Tuning a nanobody against an Alcanivorax AAA family ATPase

The target is an AAA family ATPase from Alcanivorax, possibly a single domain of the full protein. The site brings together both ends of its chain with nearby strands, loops and helices. Every structure and binding effect described here is computed, and none has been measured.

Target sequence: MAELYAFAGLPGVGKTTLAIALAQRTGATYLRVDAVEQGLRNTCGLAIHAEGYELAAYMATDCLKQGLSVICDSCNTVAASRVGWQQAADAAGAACINIEVICSDAEEHRRRVVARTSSLPGLIVPTWSAVQAREYETWSVPVIRIDTAGRPAQACSEELFANLGV

Starting nanobody: EVQLVESGGGLVQAGGSLRLSCAASGRTSSINDVGWFRQAPGKERTFVARIWFKIELTYYADSVKGRFTISRDNAKNTVYLQMNSLKPEDTAIYYCAARKPGNTKATFDYWGQGTQVTVSS

Structure prediction before any mutation:
Amino acid sequence: MAELYAFAGLPGVGKTTLAIALAQRTGATYLRVDAVEQGLRNTCGLAIHAEGYELAAYMATDCLKQGLSVICDSCNTVAASRVGWQQAADAAGAACINIEVICSDAEEHRRRVVARTSSLPGLIVPTWSAVQAREYETWSVPVIRIDTAGRPAQACSEELFANLGV
Amino acid sequence: EVQLVESGGGLVQAGGSLRLSCAASGRTSSINDVGWFRQAPGKERTFVARIWFKIELTYYADSVKGRFTISRDNAKNTVYLQMNSLKPEDTAIYYCAARKPGNTKATFDYWGQGTQVTVSS
């Protein structure tokens, strides 16, 4: 059965690294909302609000209906986006597995944010103050939590794989 | 290797209840999730319910939501399917299935022999 893996986490926590590791491990389709949003800006000149999430969710449902598991890589910090991912999975008759990535060491998190650059043409990475100001709602549904503080990426990805049984 | 044995099937009147059991034996400590599936006469096997052991997650097909509950007893290596408000459309052979460790596909490796559930109108 195909599954939707909905990642969540603030910029700089290591979320994209773990999402890519899971994609490589499982062969799941990798959808990066930042890439969708930047593509819409570059191609259509849109002022982006929810369109990146909405388009990625539409594509995720289509992939799931074809039997392809999907990884949704986005910050996913509020109920609206989390409900959106659940609805996308439900429309395909697939489970939605939520994966929260955190970095519990604030100084390590700050250093990662400050050092971060983007491989996406035109994408502006957030400042540390913008990351600190980001709305982050508590979870009301089951979620796997991976804390990257003080740990190499391989150890974090192995913990994730063990929790998922992959 | 893991062996799965279903039990608890039978004949029941519409509106009734049954509880199915999926008993696992062998290298059971490596099982991470179990699914229930069913196959009606002349139809394809379809998904019913799934439980992940390490994450507290259950998932149900729309046709059984609110009527069926999947649970486990880790001490007995047994997964249950409580089926309430049964309908004639629930008549099928019910199978449990499990994934082996490191299975990176959304497929199941181990299957039970199945147990018949018949719901009369």

Numbering runs sequentially along each chain, without an antibody numbering scheme. At the start, the nanobody's CDR2 lies against target A95, I97 and I144 and pairs R50 with target E3, while CDR3 reaches target M1 and the tail, L164 to V166. Each variant makes one replacement in the baseline, the best nanobody so far.

What does N103G do in CDR3? Prediction: affinity falls sharply. The asparagine only brushes target G165 and V166, and glycine keeps just the touch on V166. Binder R99 even gains a salt bridge to target E3, so the contacts explain little. Glycine may leave the loop too flexible.

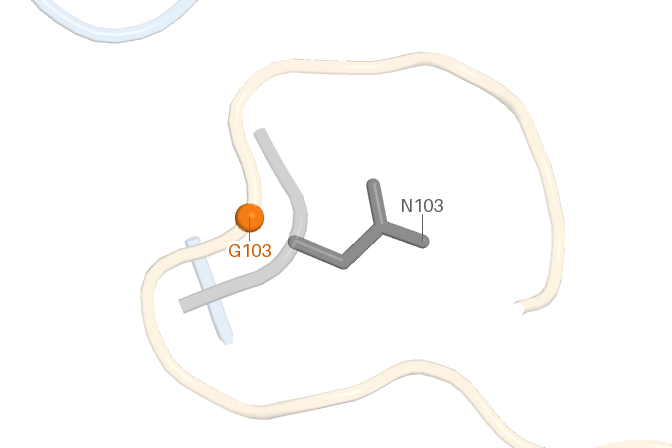
N103G, with the old side chain gray and the new one orange; target residues, blue in these close-ups, are too distant to appear. Only one of the repeated predictions is pictured each time, with dashes for its possible hydrogen bonds; the text counts only contacts that most of the models share.

How does D33S in CDR1 fare? Prediction: affinity drops steeply. The aspartate has no stable contact with the target, yet with serine the complex can no longer be modelled confidently. An indirect role in shaping the nanobody's binding face is possible.

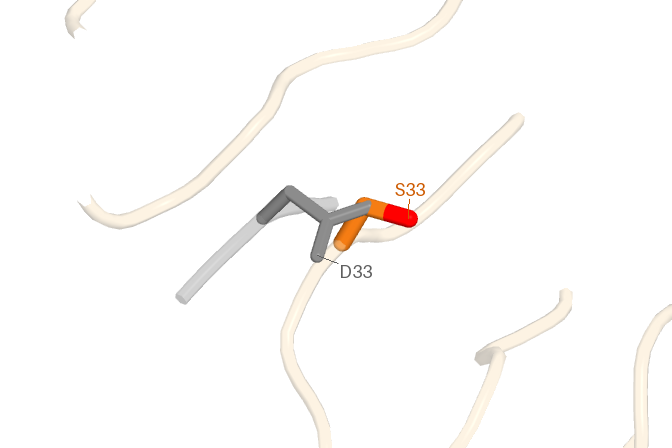
D33S, with no target residue near enough to draw.

What comes of reversing a CDR2 charge with E56R? Prediction: affinity stays about level. Both side chains merely graze target P142, which has no charge to favor either one.

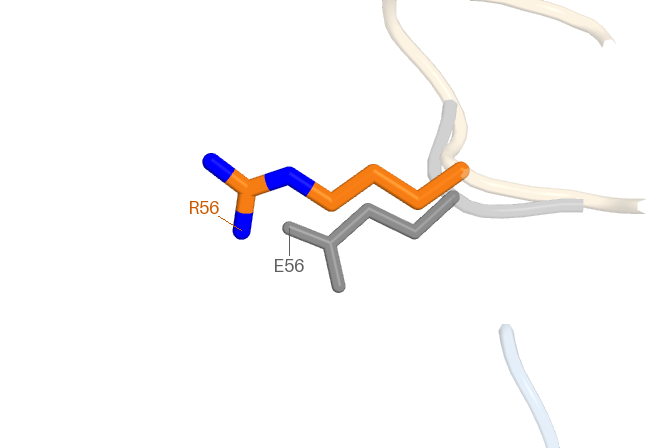
E56R, with no target residue in drawing range.

What about R99T in CDR3? Prediction: affinity falls. Arginine hydrogen bonds to the backbone of target L164 and G165, probably beyond the reach of threonine, which makes no lasting contact. Binder Y59 also loses part of its hold. A new backbone bond from binder G102 to target G165 and packing of binder F108 on target M1 do not compensate.

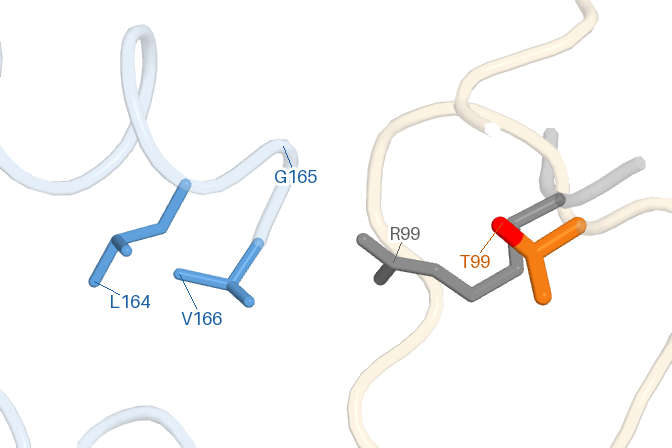
R99T beside target L164, G165 and V166.

What happens with Y59N in CDR2? Prediction: affinity rises, and this variant becomes the baseline. Tyrosine rests on target M1 and G93 to A95, hydrogen bonding to the backbone of G93 and A94, whereas asparagine packs only on A95. Elsewhere, binder N32 trades packing on target G165 for a hydrogen bond to the L164 backbone, binder G102 bonds to the G165 backbone, and binder E56 settles against target P142. Removing the bulky ring may let the other loops seat better.

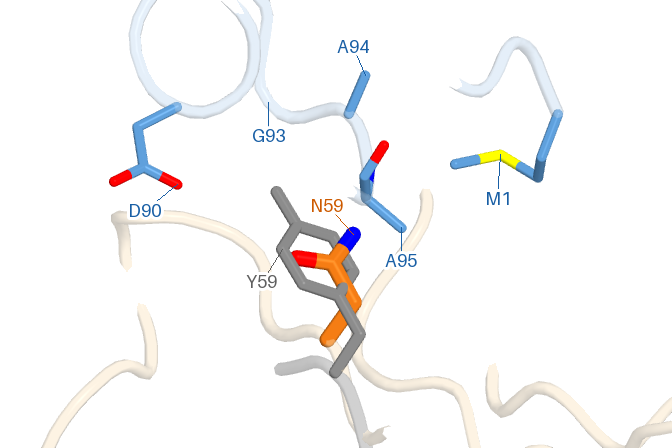
Y59N with target M1, D90, G93, A94 and A95.

How does D33S behave on this baseline? Prediction: affinity again falls a long way. As before, the aspartate has no consistent target partner and the serine variant yields no reliable binding arrangement.

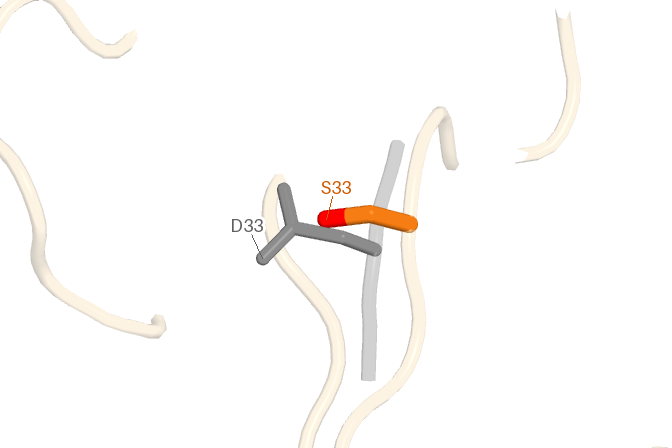
D33S, without any target residue close enough to show.

What is the effect of P101E in CDR3? Prediction: affinity rises, and the replacement joins the baseline. Proline and glutamate both just skim target G165, so no new contact accounts for the gain. Releasing proline's backbone constraint might help the loop fit the target's tail.

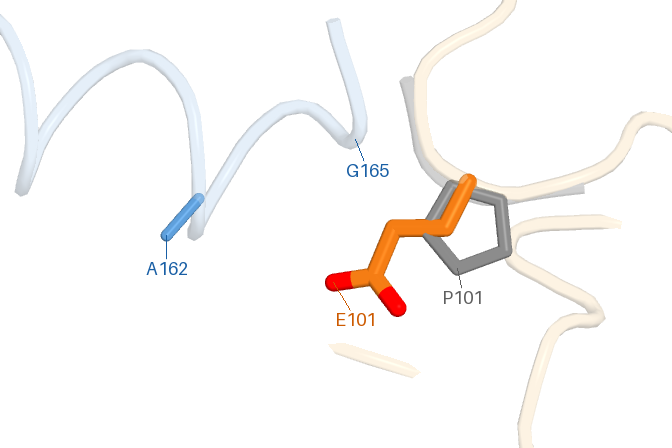
P101E near target A162 and G165.

Where does N59E lead? Prediction: affinity falls. The side chain moves from target A95 to I97 as the nanobody shifts. Binder T46 meets target G93, and binder F47 leaves M1 to pack on A94 and bond backbone to backbone with G93. Binder W52 loses its packing on target E3 and A95. A charge may be costly against this nonpolar patch.

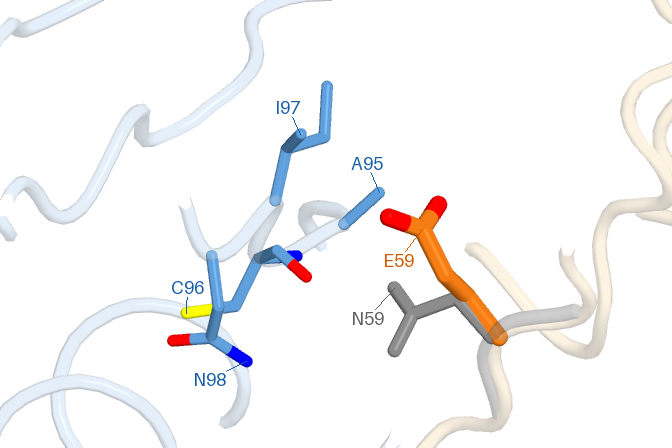
N59E with target A95, C96, I97 and N98, the old binder laid onto the new pose.

What does T107I change in CDR3? Prediction: affinity goes down. Either residue makes only glancing contact with target M1, so the extra hydrophobic bulk finds no new packing. The contacts leave the loss itself unexplained.

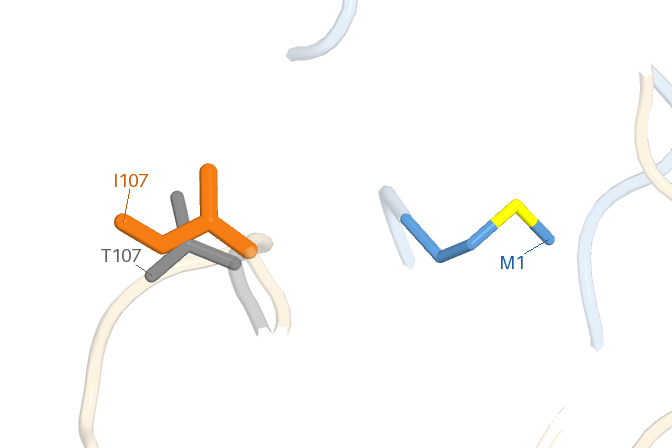
T107I beside target M1.

And A106G, one position earlier? Prediction: affinity declines. Glycine keeps the backbone hydrogen bond to target M1 but lacks alanine's packing against it. Binder W52, I55 and R99 also lose contacts with target I97, N163 and L164, respectively, suggesting that the methyl group helps steady the wider interface.

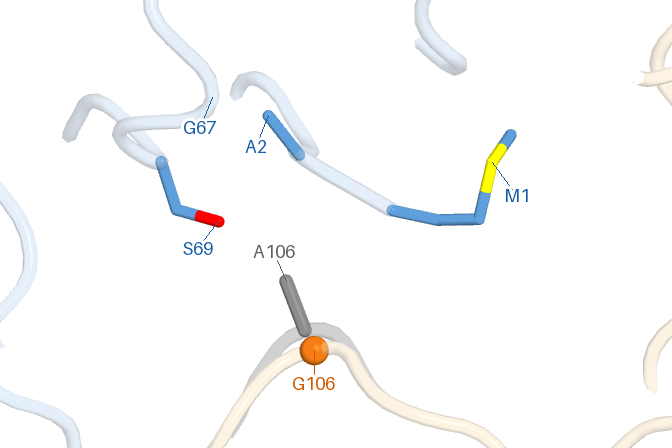
A106G with target M1, A2, G67 and S69.

How does N59I compare? Prediction: affinity rises, giving a new baseline. Where asparagine packs on target A95, isoleucine lightly touches A95, C96 and I97. The nanobody shifts, with the same gains and losses at binder T46, F47 and W52 as under N59E. The shift alone therefore cannot explain the gain; a nonpolar side chain probably suits this patch better than a charged one.

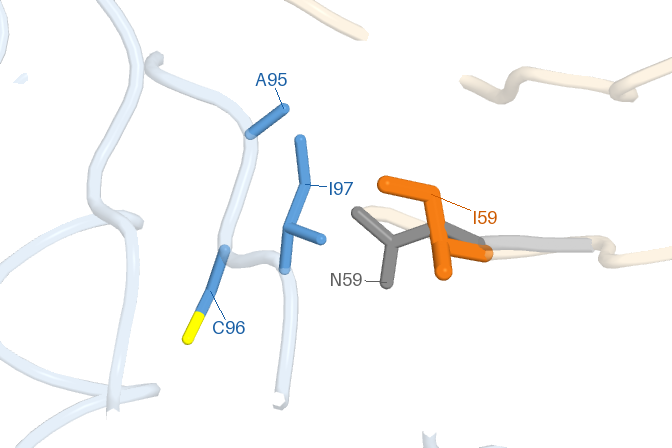
N59I with target A95, C96 and I97, the old binder laid onto the new pose.

What follows from I55L in CDR2? Prediction: affinity falls. Both isomers pack against target I144 and N163, so the contacts do not distinguish them. Isoleucine's branch near the backbone may simply fit better.

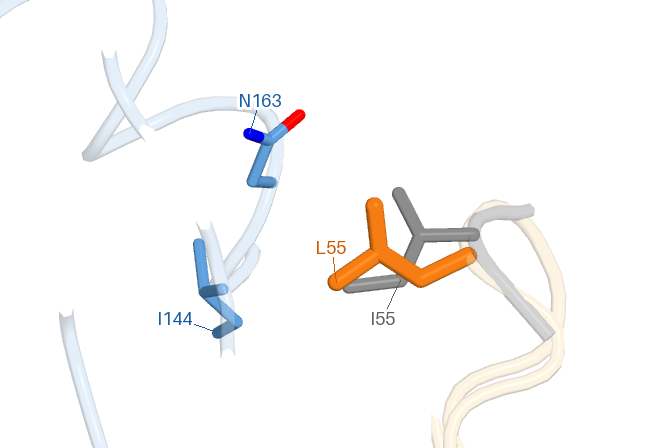
I55L alongside target I144 and N163.

What does N32L do in CDR1? Prediction: affinity falls steeply. Leucine cannot make asparagine's side-chain hydrogen bond to the target L164 backbone, and only grazes L164 and G165. The nanobody moves: its T46 and F47 leave target G93 and A94, F47 returns to M1, and W52 returns to E3. Binder D33 also ends up near the like-charged target E3. The lost bond plausibly helps hold the nanobody in position.

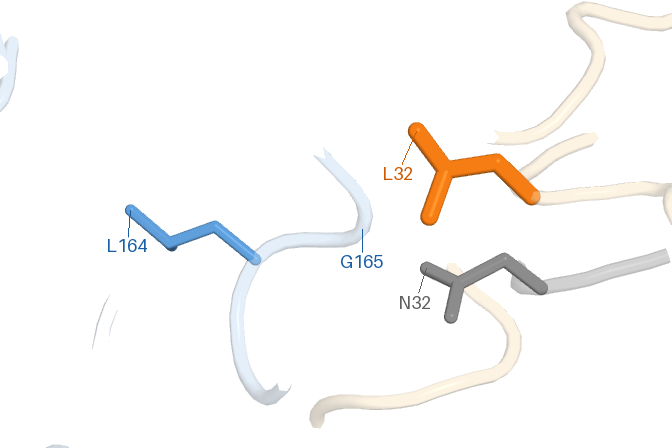
N32L next to target L164 and G165.

How does D33L turn out? Prediction: affinity is essentially unchanged, and the baseline keeps aspartate. Both residues brush target L164. Binder R99 gains a salt bridge to target E3 and binder W111 packs on M1, while binder N32, R99 and G102 lose hydrogen bonds to the target's tail. These changes may cancel. The charge at 33 seems dispensable here, so serine's problem on earlier baselines may be its small size.

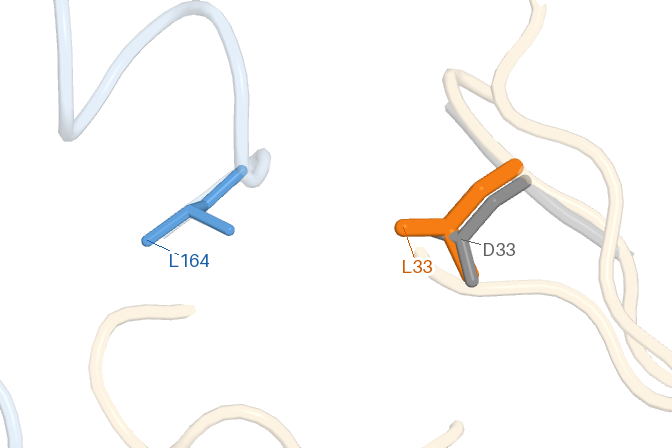
D33L near target L164.

What about L57Q in CDR2? Prediction: affinity falls. Leucine lies against target P142 and I144. Glutamine keeps I144 and adds a hydrogen bond to the target V143 backbone, but gives up the packing on P142. Nonpolar cover seems to be worth more here than the extra bond.

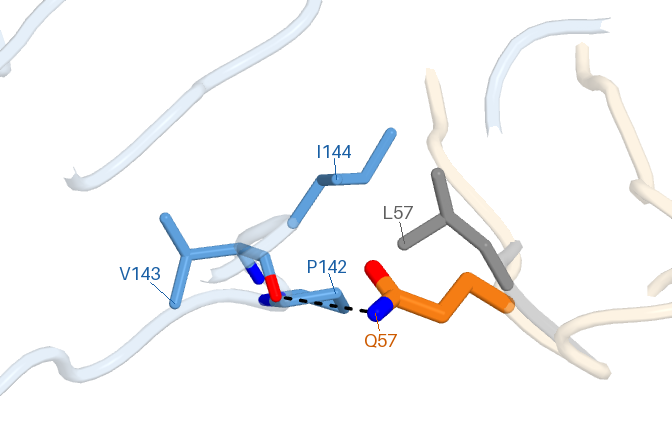
L57Q with target P142, V143 and I144.

What happens with R50M in CDR2? Prediction: affinity plunges. Arginine forms a salt bridge with target E3, which uncharged methionine cannot, and the variant has no dependable modelled position on the target. The charge pair is likely an anchor.

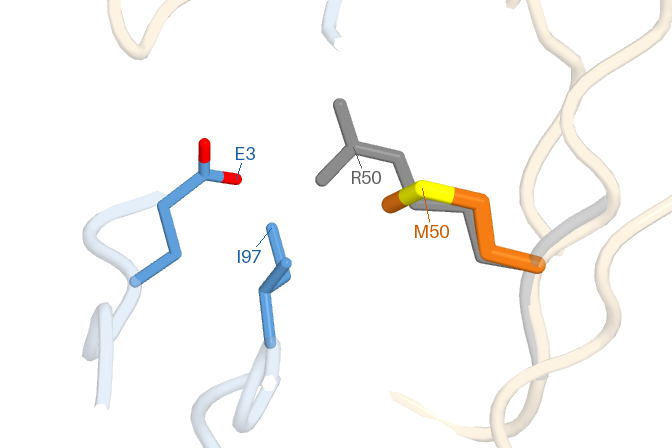
R50M with target E3 and I97, the variant laid onto the earlier design's pose.

What does T58E bring to CDR2? Prediction: affinity holds about steady, so the baseline stands. Threonine and glutamate each make only marginal contact with target P142, and the added charge finds no partner.

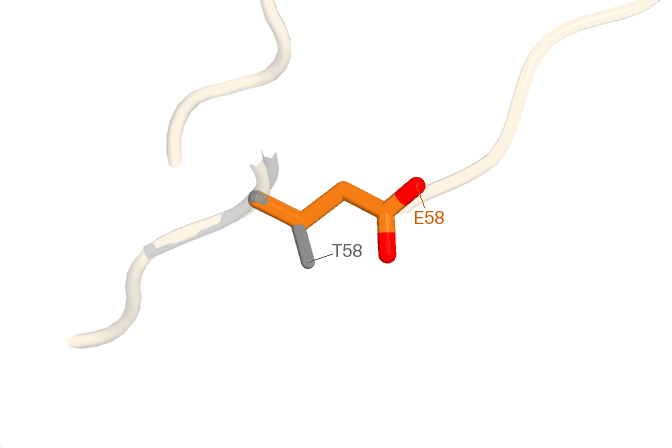
T58E, with no target residue close enough to draw.

The best design overall carries Y59I, reached through asparagine, and P101E. Its predicted affinity is far higher than that of the starting nanobody, and its interface is modelled with confidence.

Final nanobody: EVQLVESGGGLVQAGGSLRLSCAASGRTSSINDVGWFRQAPGKERTFVARIWFKIELTIYADSVKGRFTISRDNAKNTVYLQMNSLKPEDTAIYYCAARKEGNTKATFDYWGQGTQVTVSS

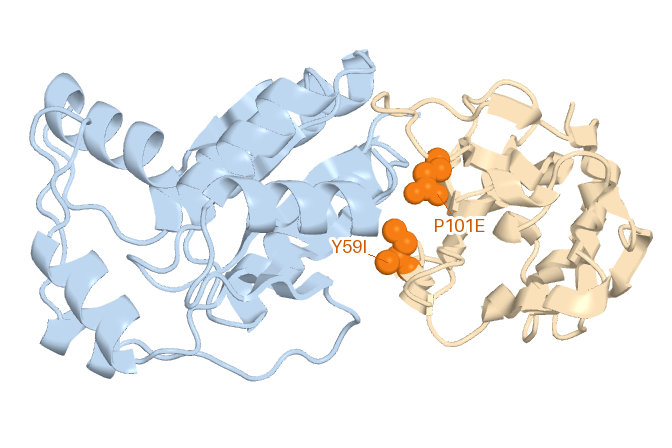
The final complex, with the target pale blue, the binder pale orange and side chains that differ from the start as orange spheres.

The predictions favor a binder that pairs a positive charge, R50, with target E3 and offers hydrogen bonds to the backbone of target L164 and G165, through N32, R99, W52 and the G102 backbone. They favor nonpolar side chains along target I97, P142 and I144, supplied by binder W52, I55 and L57, and a methyl group at binder A106 beside the target's N-terminus. Isoleucine does best of the residues tried at binder 59, in a pose where framework T46 and F47 meet the target's G93 to A95 loop. Glutamate is preferred to proline at binder 101, while binder 56 and 58 tolerate the charge changes tried.

The predictions argue against glycine at binder 103 or 106, serine at 33, glutamate at 59, glutamine at 57, leucine at 55 and isoleucine at 107. They also warn against giving up the polar side chains of binder N32, R50 and R99, which appear to hold the nanobody on the two ends of the target's chain.